The binder covers a surface built mostly from strands, with loops along its rim, on a WapI family immunity protein from Lachnospiraceae. Oily and aromatic side chains lie in the middle of this surface, and several acidic ones sit among them. Every statement here about structure or binding comes from computer prediction, not from laboratory measurement.

Target sequence: MDNKLELNLDGTLVTLQIEDYKKRDWCNCTMRVHSDFISYDLCDDETFESDEIDIMITWFKKLLSGDIEEIEELEFTEPFVEFQLYPATEDCDVSADWRFCLWYDEETRKQVFTNNYLILDMDRDDIEMLVKYLESLSD

Starting binder sequence: VLSPRELALLAAKENGLDDFDFKPRFNKGKILLISIADDPEDGVIIVIVEVKDVDTGELTVYEFTLPQ

Computed backbone of the complex, before any changes:
Amino acid sequence: MDNKLELNLDGTLVTLQIEDYKKRDWCNCTMRVHSDFISYDLCDDETFESDEIDIMITWFKKLLSGDIEEIEELEFTEPFVEFQLYPATEDCDVSADWRFCLWYDEETRKQVFTNNYLILDMDRDDIEMLVKYLESLSD
Amino acid sequence: VLSPRELALLAAKENGLDDFDFKPRFNKGKILLISIADDPEDGVIIVIVEVKDVDTGELTVYEFTLPQ
């Protein structure tokens, strides 16, 4: 049916659709990031290996359950996205940064390498929605 | 290797903004865009930090340099 995650992260609409998880290899992903500030689309691209998705589920569940004591970083073979996981403190509940590495045109890459990173905050509810979506890929 | 946020904080510190955090942890309502570029003509790395306040719509832009 509809196999797509939709999140509103502080006014930025993030959608993620993952295909081929059950092949246990590279997953084909479509990802859209849209706001009145910036728009970015990654269409039909091998963004995650299936075992990288398993690692995401494991670490985000540990974050939600309080089993993480230190700030942790999730990096992937392909550099399209990264996460930084923040454990709860006395004052604040768990959170995460979703970092998007934005591509620029071919001419820029030939002369000067410029990396553009959009960083969006995820709260507990956002993280729970992500985990629920990723776990549904096994259905 | 420094994350983009760590590099931006280093750049801010090197440019006189000690203990500055563009987007404090757990402070929702801000969107952070970090751009990192080499400038071979001037021999520096340029770090641009844009912070968009979702509630007010205000955009704050910081531009720092680091030696290559």

The starting binder pairs its first strand with a target strand. Binder residues L32, I34 and I36 make backbone-to-backbone hydrogen bonds with the target's I119, Y117 and N115. Beside them, binder I31 and L33 pack on the target's F37. In the binder's first helix, R5 forms a salt bridge with the target's D97, and P4 rests on R99 and Y117. In a binder loop, R25 packs on the target's Y86 and bonds to the backbone of P87. This design is the first baseline. Each mutant below is built on the current baseline and replaces it only if the prediction improves.

### Mutant 1: K28I and E50Q

K28 lies in a binder loop and E50 in its second strand. What happens when the first becomes oily isoleucine and the second becomes glutamine, which is similar in size but uncharged?

Result: the pair is predicted to be harmful, and the baseline stays. In the baseline, K28 forms a salt bridge with the target's D123, and E50 packs on F37. The model finds no reliable placement for the mutant, so its new contacts are unknown. Isoleucine cannot form a salt bridge, which may contribute, but nothing here separates the two edits.

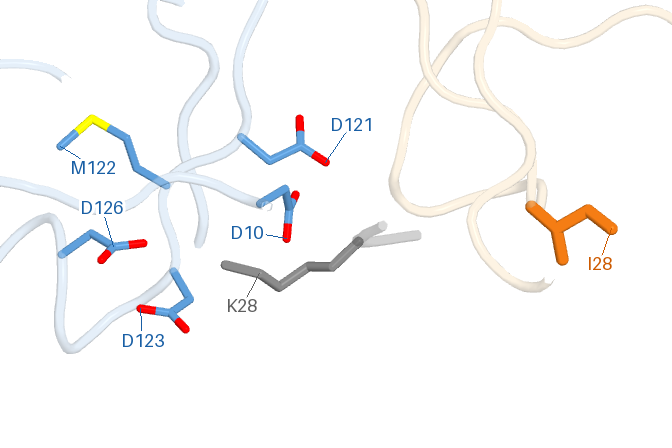
K28I laid onto the earlier design's pose, with the old side chain in gray, the new one in orange and target residues, including D10, D121 and D123, in blue. In every panel, a dashed line is a polar contact in that particular model; the text counts only contacts that most of the models share.

### Mutant 2: I31L and I36L

Both residues sit in the binder's first strand. Does it matter if two isoleucines become leucines, which have the same atoms in a different arrangement?

Result: this mutant is less likely to bind, by the model, and is not carried forward. I31 packs on the target's F37 in the baseline. I36 packs on Y117, while its backbone bonds with that of N115. No trustworthy pose shows what replaces these contacts. Since leucine is just as oily, the difference is probably one of shape, at one position or both.

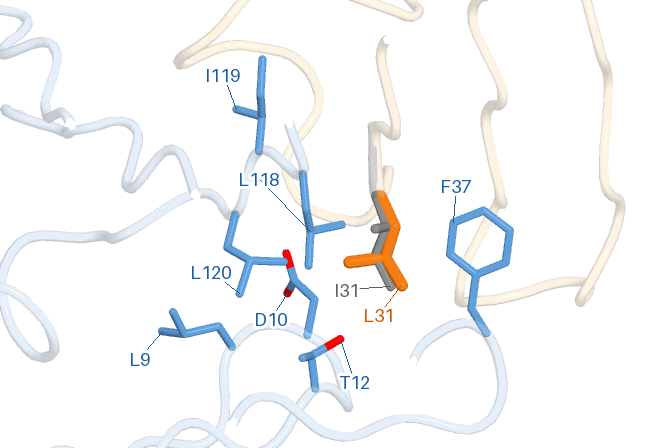
I31L beside target residues including F37, L118 and L120.

### Mutant 3: G29Y and D38Y

G29 is in the loop just before the binder's first strand, and D38 is near that strand's end. Can both positions take a large aromatic tyrosine?

Result: the double edit is computed to be strongly unfavorable, so the baseline is unchanged. G29 has no side chain, and its backbone hydrogen-bonds to the target's D10. D38 has only slight contact with F113. The mutant's own interface cannot be read with confidence. Tyrosine adds much bulk at both places, a likely source of trouble, but the share of each edit is unknown.

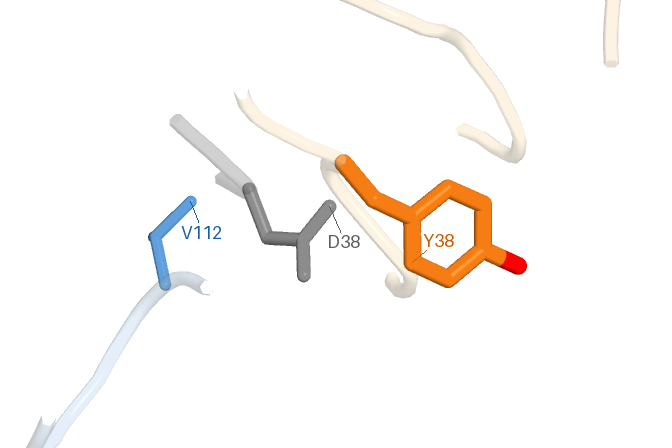
D38Y near the target's V112.

### Mutant 4: S3R and P4L

These neighbors sit at the start of the binder, P4 in the first helix and S3 just before it. What follows from giving one a long positive side chain and the other a flexible oily one?

Result: a large loss is predicted, and neither edit is kept. In the baseline, S3 comes only marginally near the target's E73 and R99, while P4 packs on R99 and Y117. The model cannot place the mutant dependably. Arginine would bring positive charge near both an acidic and a basic target residue, so charge gives no clear answer, and the cause remains open.

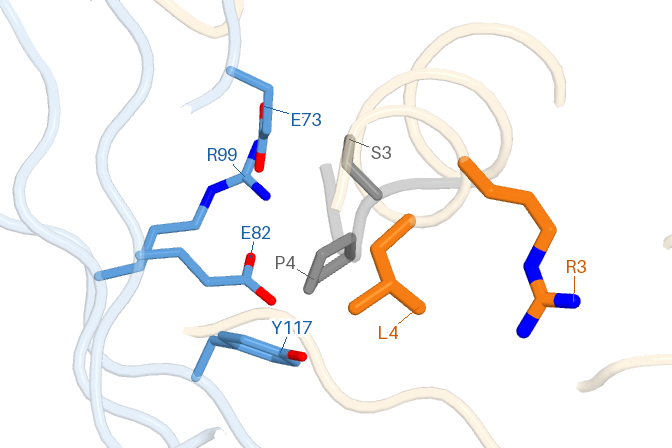
S3R and P4L with the target's E73, E82, R99 and Y117.

### Mutant 5: R5M

R5 is in the binder's first helix. Can methionine, also long but without a charge, stand in for this arginine?

Result: no, by the model; the single edit is predicted to be very harmful, and R5 stays. The arginine forms a salt bridge with the target's D97. With methionine, no pose is firm enough to show new contacts. The probable reason is charge: methionine cannot pair with the acidic D97 as arginine does.

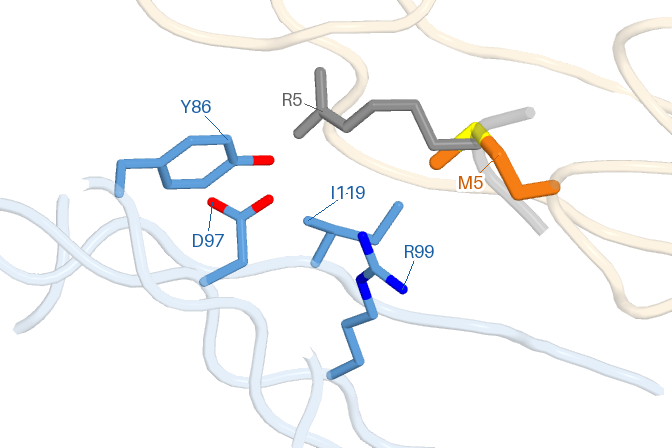
R5M with the target's Y86, D97, R99 and I119.

### Mutant 6: L32V

L32 lies in the binder strand that pairs with the target. What does trimming it to valine, slightly smaller but still oily, do?

Result: the mutant is much less likely to bind, by the model, and the baseline keeps its leucine. L32's listed contact is a backbone-to-backbone hydrogen bond with the target's I119, which does not depend on a leucine side chain. That contact therefore doesn't explain the loss. The side chain's size may matter inside the binder, but that is only an inference. The valine version has no dependable pose.

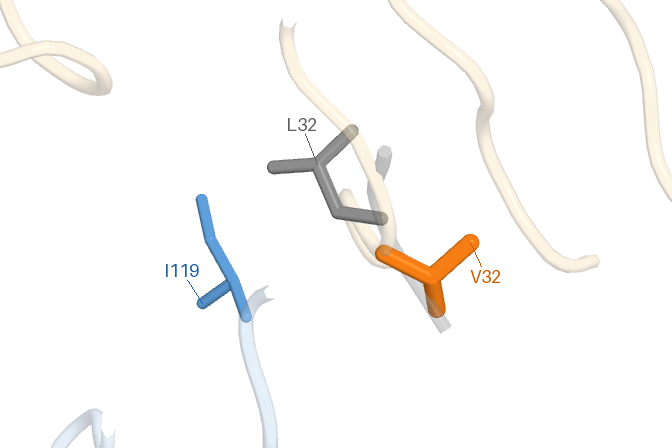
L32V beside the target's I119.

### Mutant 7: L32W and S35Q

Here two residues of the same binder strand grow: leucine to bulky tryptophan, and serine to the longer, still polar glutamine. Does extra reach help?

Result: the pair is predicted to be harmful, though not among the worst so far, and the baseline stands. W32 keeps the backbone pairing with the target's I119. Q35 keeps the hydrogen bond to N116 that S35 makes, and also packs on N116 and F113. Elsewhere, binder A37 no longer packs on T114. The larger side chains may fit the strand poorly, but the edits are not separated. Added contact at position 35 does not rescue the mutant.

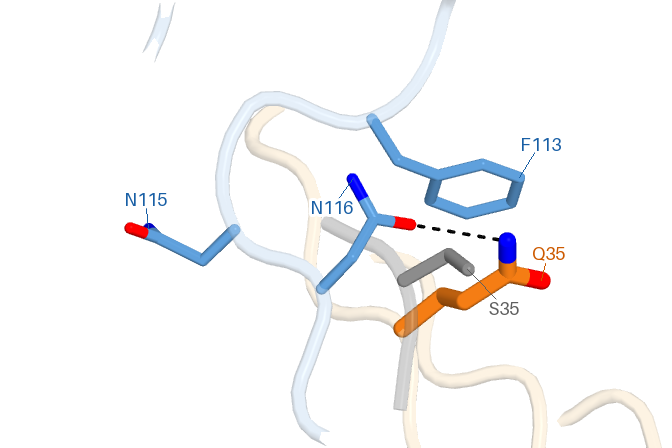
S35Q with the target's F113, N115 and N116.

### Mutant 8: R25H

R25 sits in a binder loop. Could histidine, shorter and aromatic, do its work?

Result: the edit is computed to be harmless, with about the same standing as the baseline, but it brings no gain and is not carried forward. R25 packs on the target's Y86 and hydrogen-bonds to the backbone of P87. H25 gives up both contacts and packs on C92 and S95 instead. The new packing perhaps makes up for what is lost.

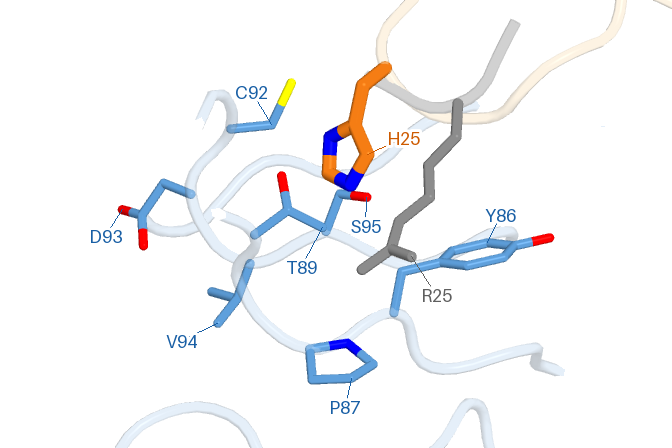
R25H among target residues including Y86, P87, C92 and S95.

### Mutant 9: L32H and A37M

Both positions are in the binder's first strand. What if the oily leucine becomes a more polar histidine, while small alanine becomes long methionine?

Result: the combination is predicted to be very harmful, and the baseline remains. L32 pairs through its backbone with the target's I119, and A37 packs on T114. The prediction gives no usable view of the mutant's contacts. Histidine's polarity may be unwelcome where leucine sat, and methionine may be too large beside T114; the trial cannot say which matters more.

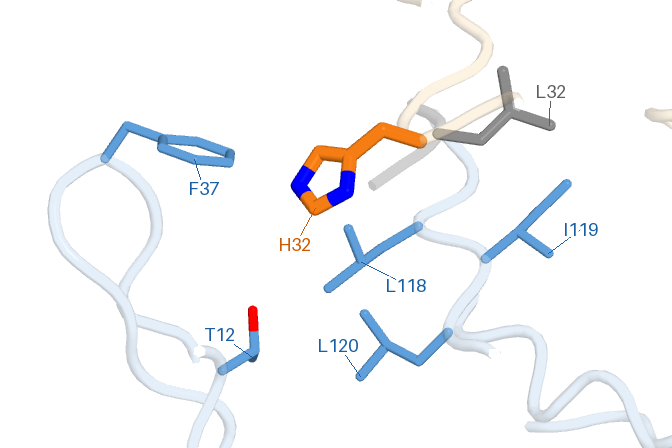
L32H with target residues including F37, L118 and I119.

### Mutant 10: R25W and I36V

One edit puts a large aromatic ring in the binder's loop; the other trims an oily residue in its first strand. Do they work together?

Result: they are computed to be unfavorable, and the baseline keeps both original residues. R25 packs on the target's Y86 and bonds to the backbone of P87, while I36 pairs with N115 and packs on Y117. The mutant's pose is too uncertain to compare. Losing R25's polar bond cannot be the whole story, because R25H lost it at no predicted cost. Valine's smaller surface against Y117 may play a part.

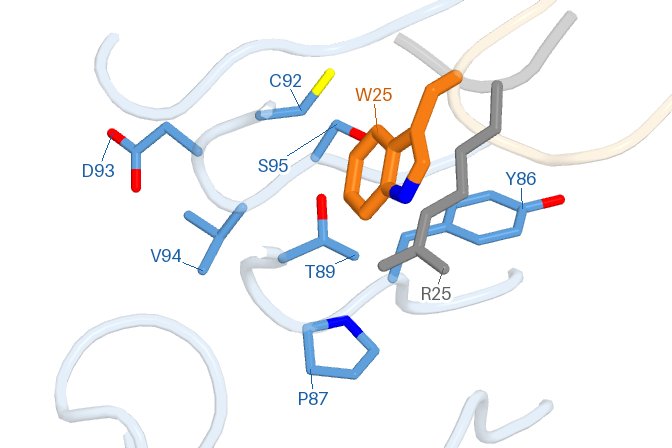
R25W among target residues including Y86, P87 and C92.

### Mutant 11: N27S and E50T

N27 is in a binder loop and E50 in the second strand. What happens when the first becomes smaller serine, and the second becomes threonine, shorter and uncharged?

Result: the mutant is more likely to bind, by the model, and becomes the new baseline with both edits. Its listed contacts hardly change. Position 27 still only grazes the target's D121, and T50 packs on F37 as E50 did. These contacts don't explain the gain, and credit cannot be divided between the edits.

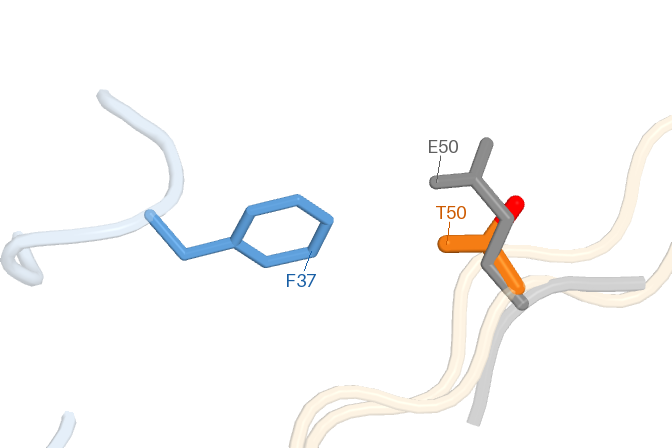
E50T beside the target's F37.

### Mutant 12: F26V

F26 belongs to the loop before the binder's first strand. What is the effect of replacing its large aromatic ring with small, oily valine?

Result: this edit is predicted to be helpful, and V26 joins the baseline. In the baseline, F26 has no lasting contact with the target, and neither does V26. Nearby, binder I31 gains packing on the target's L120. The smaller side chain may simply suit this loop better, though the contacts offer only indirect support.

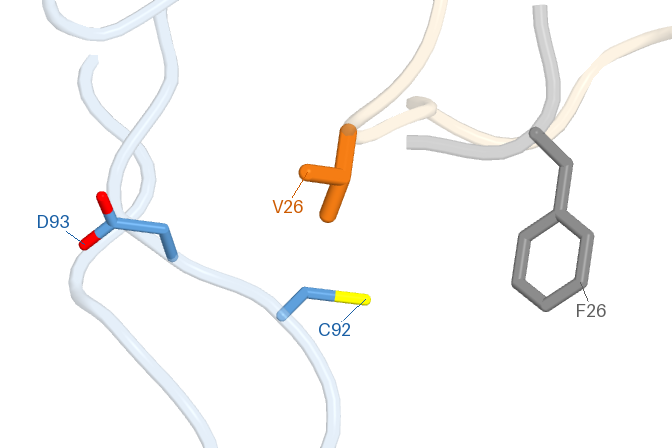
F26V near the target's C92 and D93, with the old binder laid onto the new pose.

### Mutant 13: R5K and L32M

In the new baseline, R5 forms salt bridges with the target's D97 and D121 and packs on I119. Is lysine, with the same charge, a fair substitute when L32 also becomes methionine?

Result: a large drop is predicted, so the baseline does not move. K5 holds the salt bridge with D97 and packs on D97 and I119, but loses the one with D121. M32 keeps its backbone bond with I119. Binder E6 also loses its hydrogen bond to Q84, and D39 its packing on V112. Positive charge alone seems insufficient at position 5, unless L32M carries the blame.

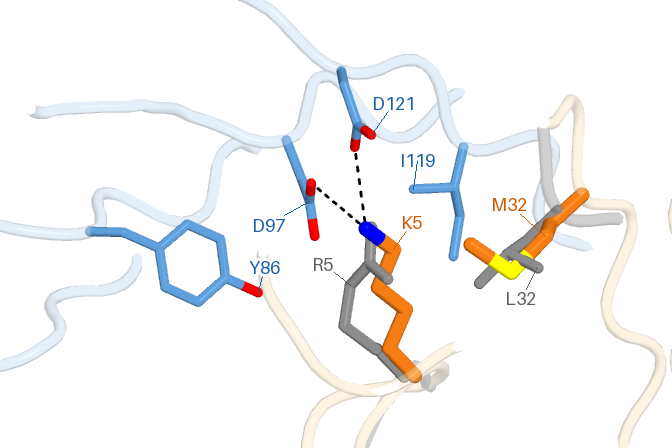
R5K and L32M with the target's Y86, D97, I119 and D121.

### Mutant 14: V26Y and I36W

Two large aromatic residues enter together, one in the binder's loop and one in its pairing strand. Can the interface make room for them?

Result: the mutant is far less likely to bind, by the model, and is set aside. W36 keeps the backbone pairing with the target's N115, adds another backbone hydrogen bond there, and packs on N115 and Y117. Y26 comes only slightly near C92. Yet the whole pose shifts. Binder K30 gains salt bridges with D10 and D121, and R5 gains a hydrogen bond to Y86. In exchange, R5 loses its packing on I119, I31 its packing on L120, and E6 its bond to Q84. Excess bulk is a plausible cause, but the edits are not separated.

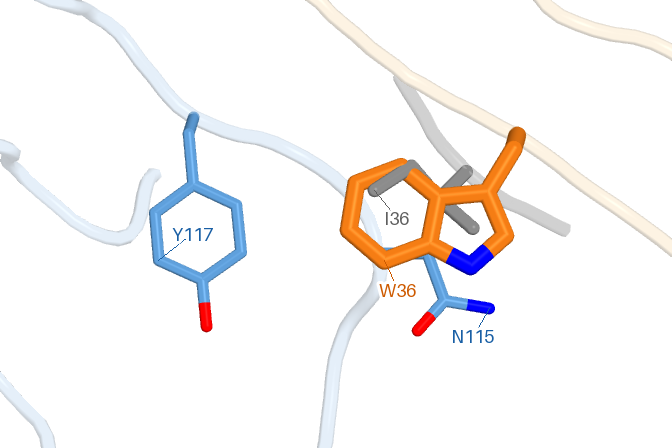
I36W with the target's N115 and Y117.

### Mutant 15: R5F

R5 is tested alone again. Can a phenylalanine ring replace its long, charged side chain?

Result: the edit is computed to be strongly unfavorable, and the arginine stays. F5 packs on the target's R99 and I119, but the salt bridges with D97 and D121 are gone. Around it, binder S3 and E6 lose hydrogen bonds to Q84, and P4 no longer packs on R99. As with R5M, the likely problem is an uncharged side chain facing acidic residues.

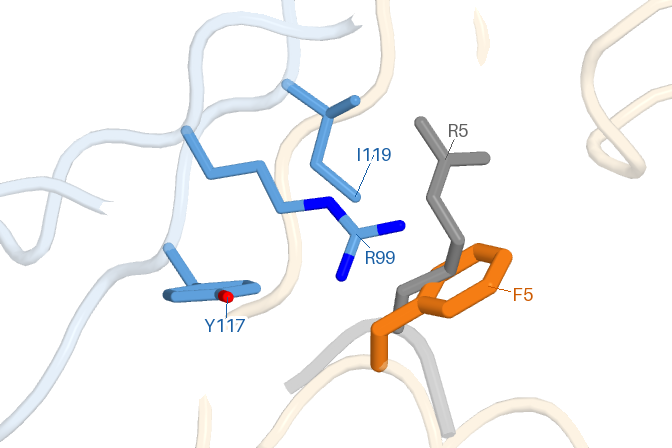
R5F with the target's R99, Y117 and I119, with the old binder laid onto the new pose.

### Mutant 16: L9M and K28P

L9 is in the binder's first helix, and K28 is in the loop. What follows when methionine replaces the first and proline the second?

Result: together they are predicted to be helpful, and both enter the baseline. Position 9 has no steady contact with the target before or after. K28 packs on D10, a contact that P28 does not replace, and binder I34 stops packing on I119. The mutant improves with fewer target contacts, so the interface does not explain the gain, and neither edit can claim it.

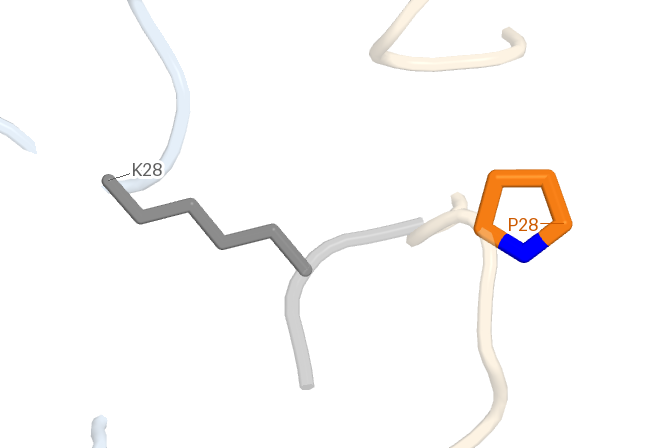
K28P, with the old binder laid onto the new pose and no target residue close enough to be drawn.

### Mutant 17: R25S and L59I

R25 returns, this time changed to short, polar serine. L59, in the binder's third strand, becomes isoleucine. How much does the baseline depend on them?

Result: the pair is predicted to be very harmful, and the baseline is retained. R25 packs on the target's Y86 and C92 and hydrogen-bonds to the backbone of P87 and D93. S25 keeps only the packing on C92. I59 still packs on F37, just as L59 did. Serine is probably too small to cover the arginine's ground, though a contribution from L59I cannot be excluded.

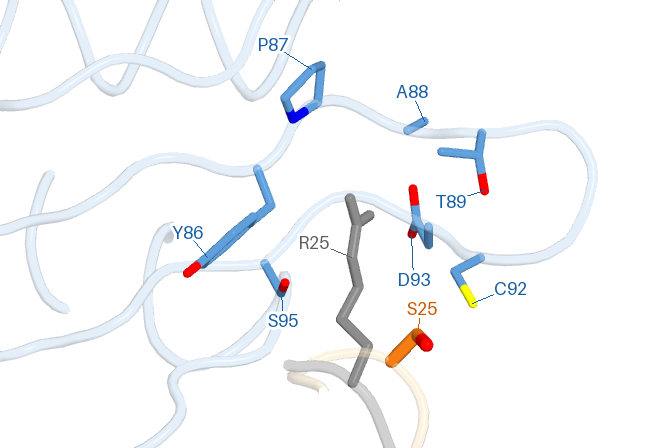
R25S among target residues including Y86, P87, C92 and D93.

### Mutant 18: E6K

E6 sits beside R5 in the binder's first helix. What if its negative charge becomes positive?

Result: this single edit is computed to be highly unfavorable, so E6 stays. E6 makes a hydrogen bond to the target's Q84, whereas K6 scarcely meets that residue. Binder I34 regains packing on I119, but this does not offset the predicted loss. The reversed charge and the missing hydrogen bond are the likeliest reasons.

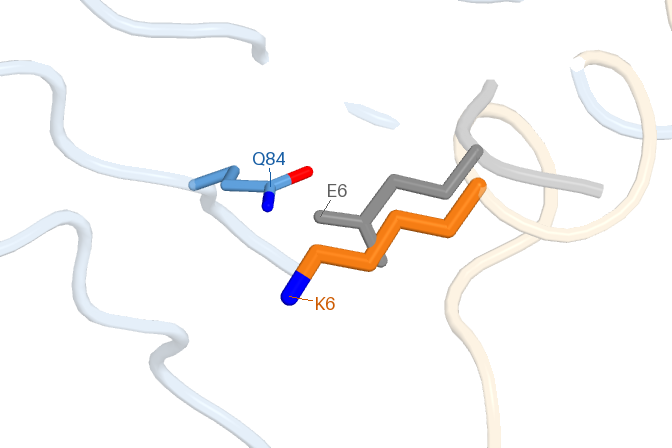
E6K beside the target's Q84.

### What this target wants from a binder

The best design is the baseline left after mutant 16. It carries L9M, F26V, N27S, K28P and E50T, and is predicted to be far better than the start.

Final binder sequence: VLSPRELAMLAAKENGLDDFDFKPRVSPGKILLISIADDPEDGVIIVIVTVKDVDTGELTVYEFTLPQ

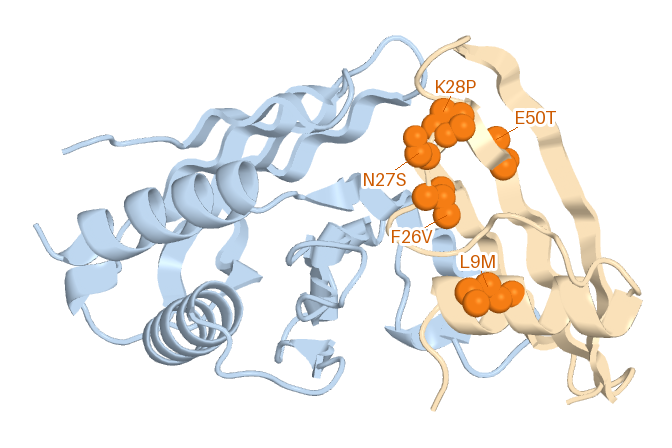
The whole final complex, with the target in pale blue, the binder in pale orange, and the side chains that differ from the start as orange spheres.

The predictions favor a binder whose first strand pairs with the target through L32, I34 and I36. Position 32 seems to want leucine: valine alone falls far, and tryptophan, histidine and methionine all appear in losing pairs. Isoleucine is the best residue tried at 36, where leucine, valine and tryptophan also lose, though always beside another edit. I31 and L33 supply oily packing on the target's F37.

The helix needs charge in the right places. Arginine at 5 faces the target's D97 and D121; methionine and phenylalanine each fail there alone, and lysine fails in a pair. Glutamate at 6 suits Q84, and lysine does not. At 25, arginine works by reaching several target residues. Histidine is a predicted equal, while serine and tryptophan look doubtful.

Some positions away from the main contacts leave room for change. Valine at 26 is favored over phenylalanine. Serine at 27 with threonine at 50, and methionine at 9 with proline at 28, are favored as pairs only. The predictions advise against removing the positive charge at 5, reversing the negative charge at 6, or, more tentatively, crowding the pairing strand and its neighboring loop with large aromatic residues.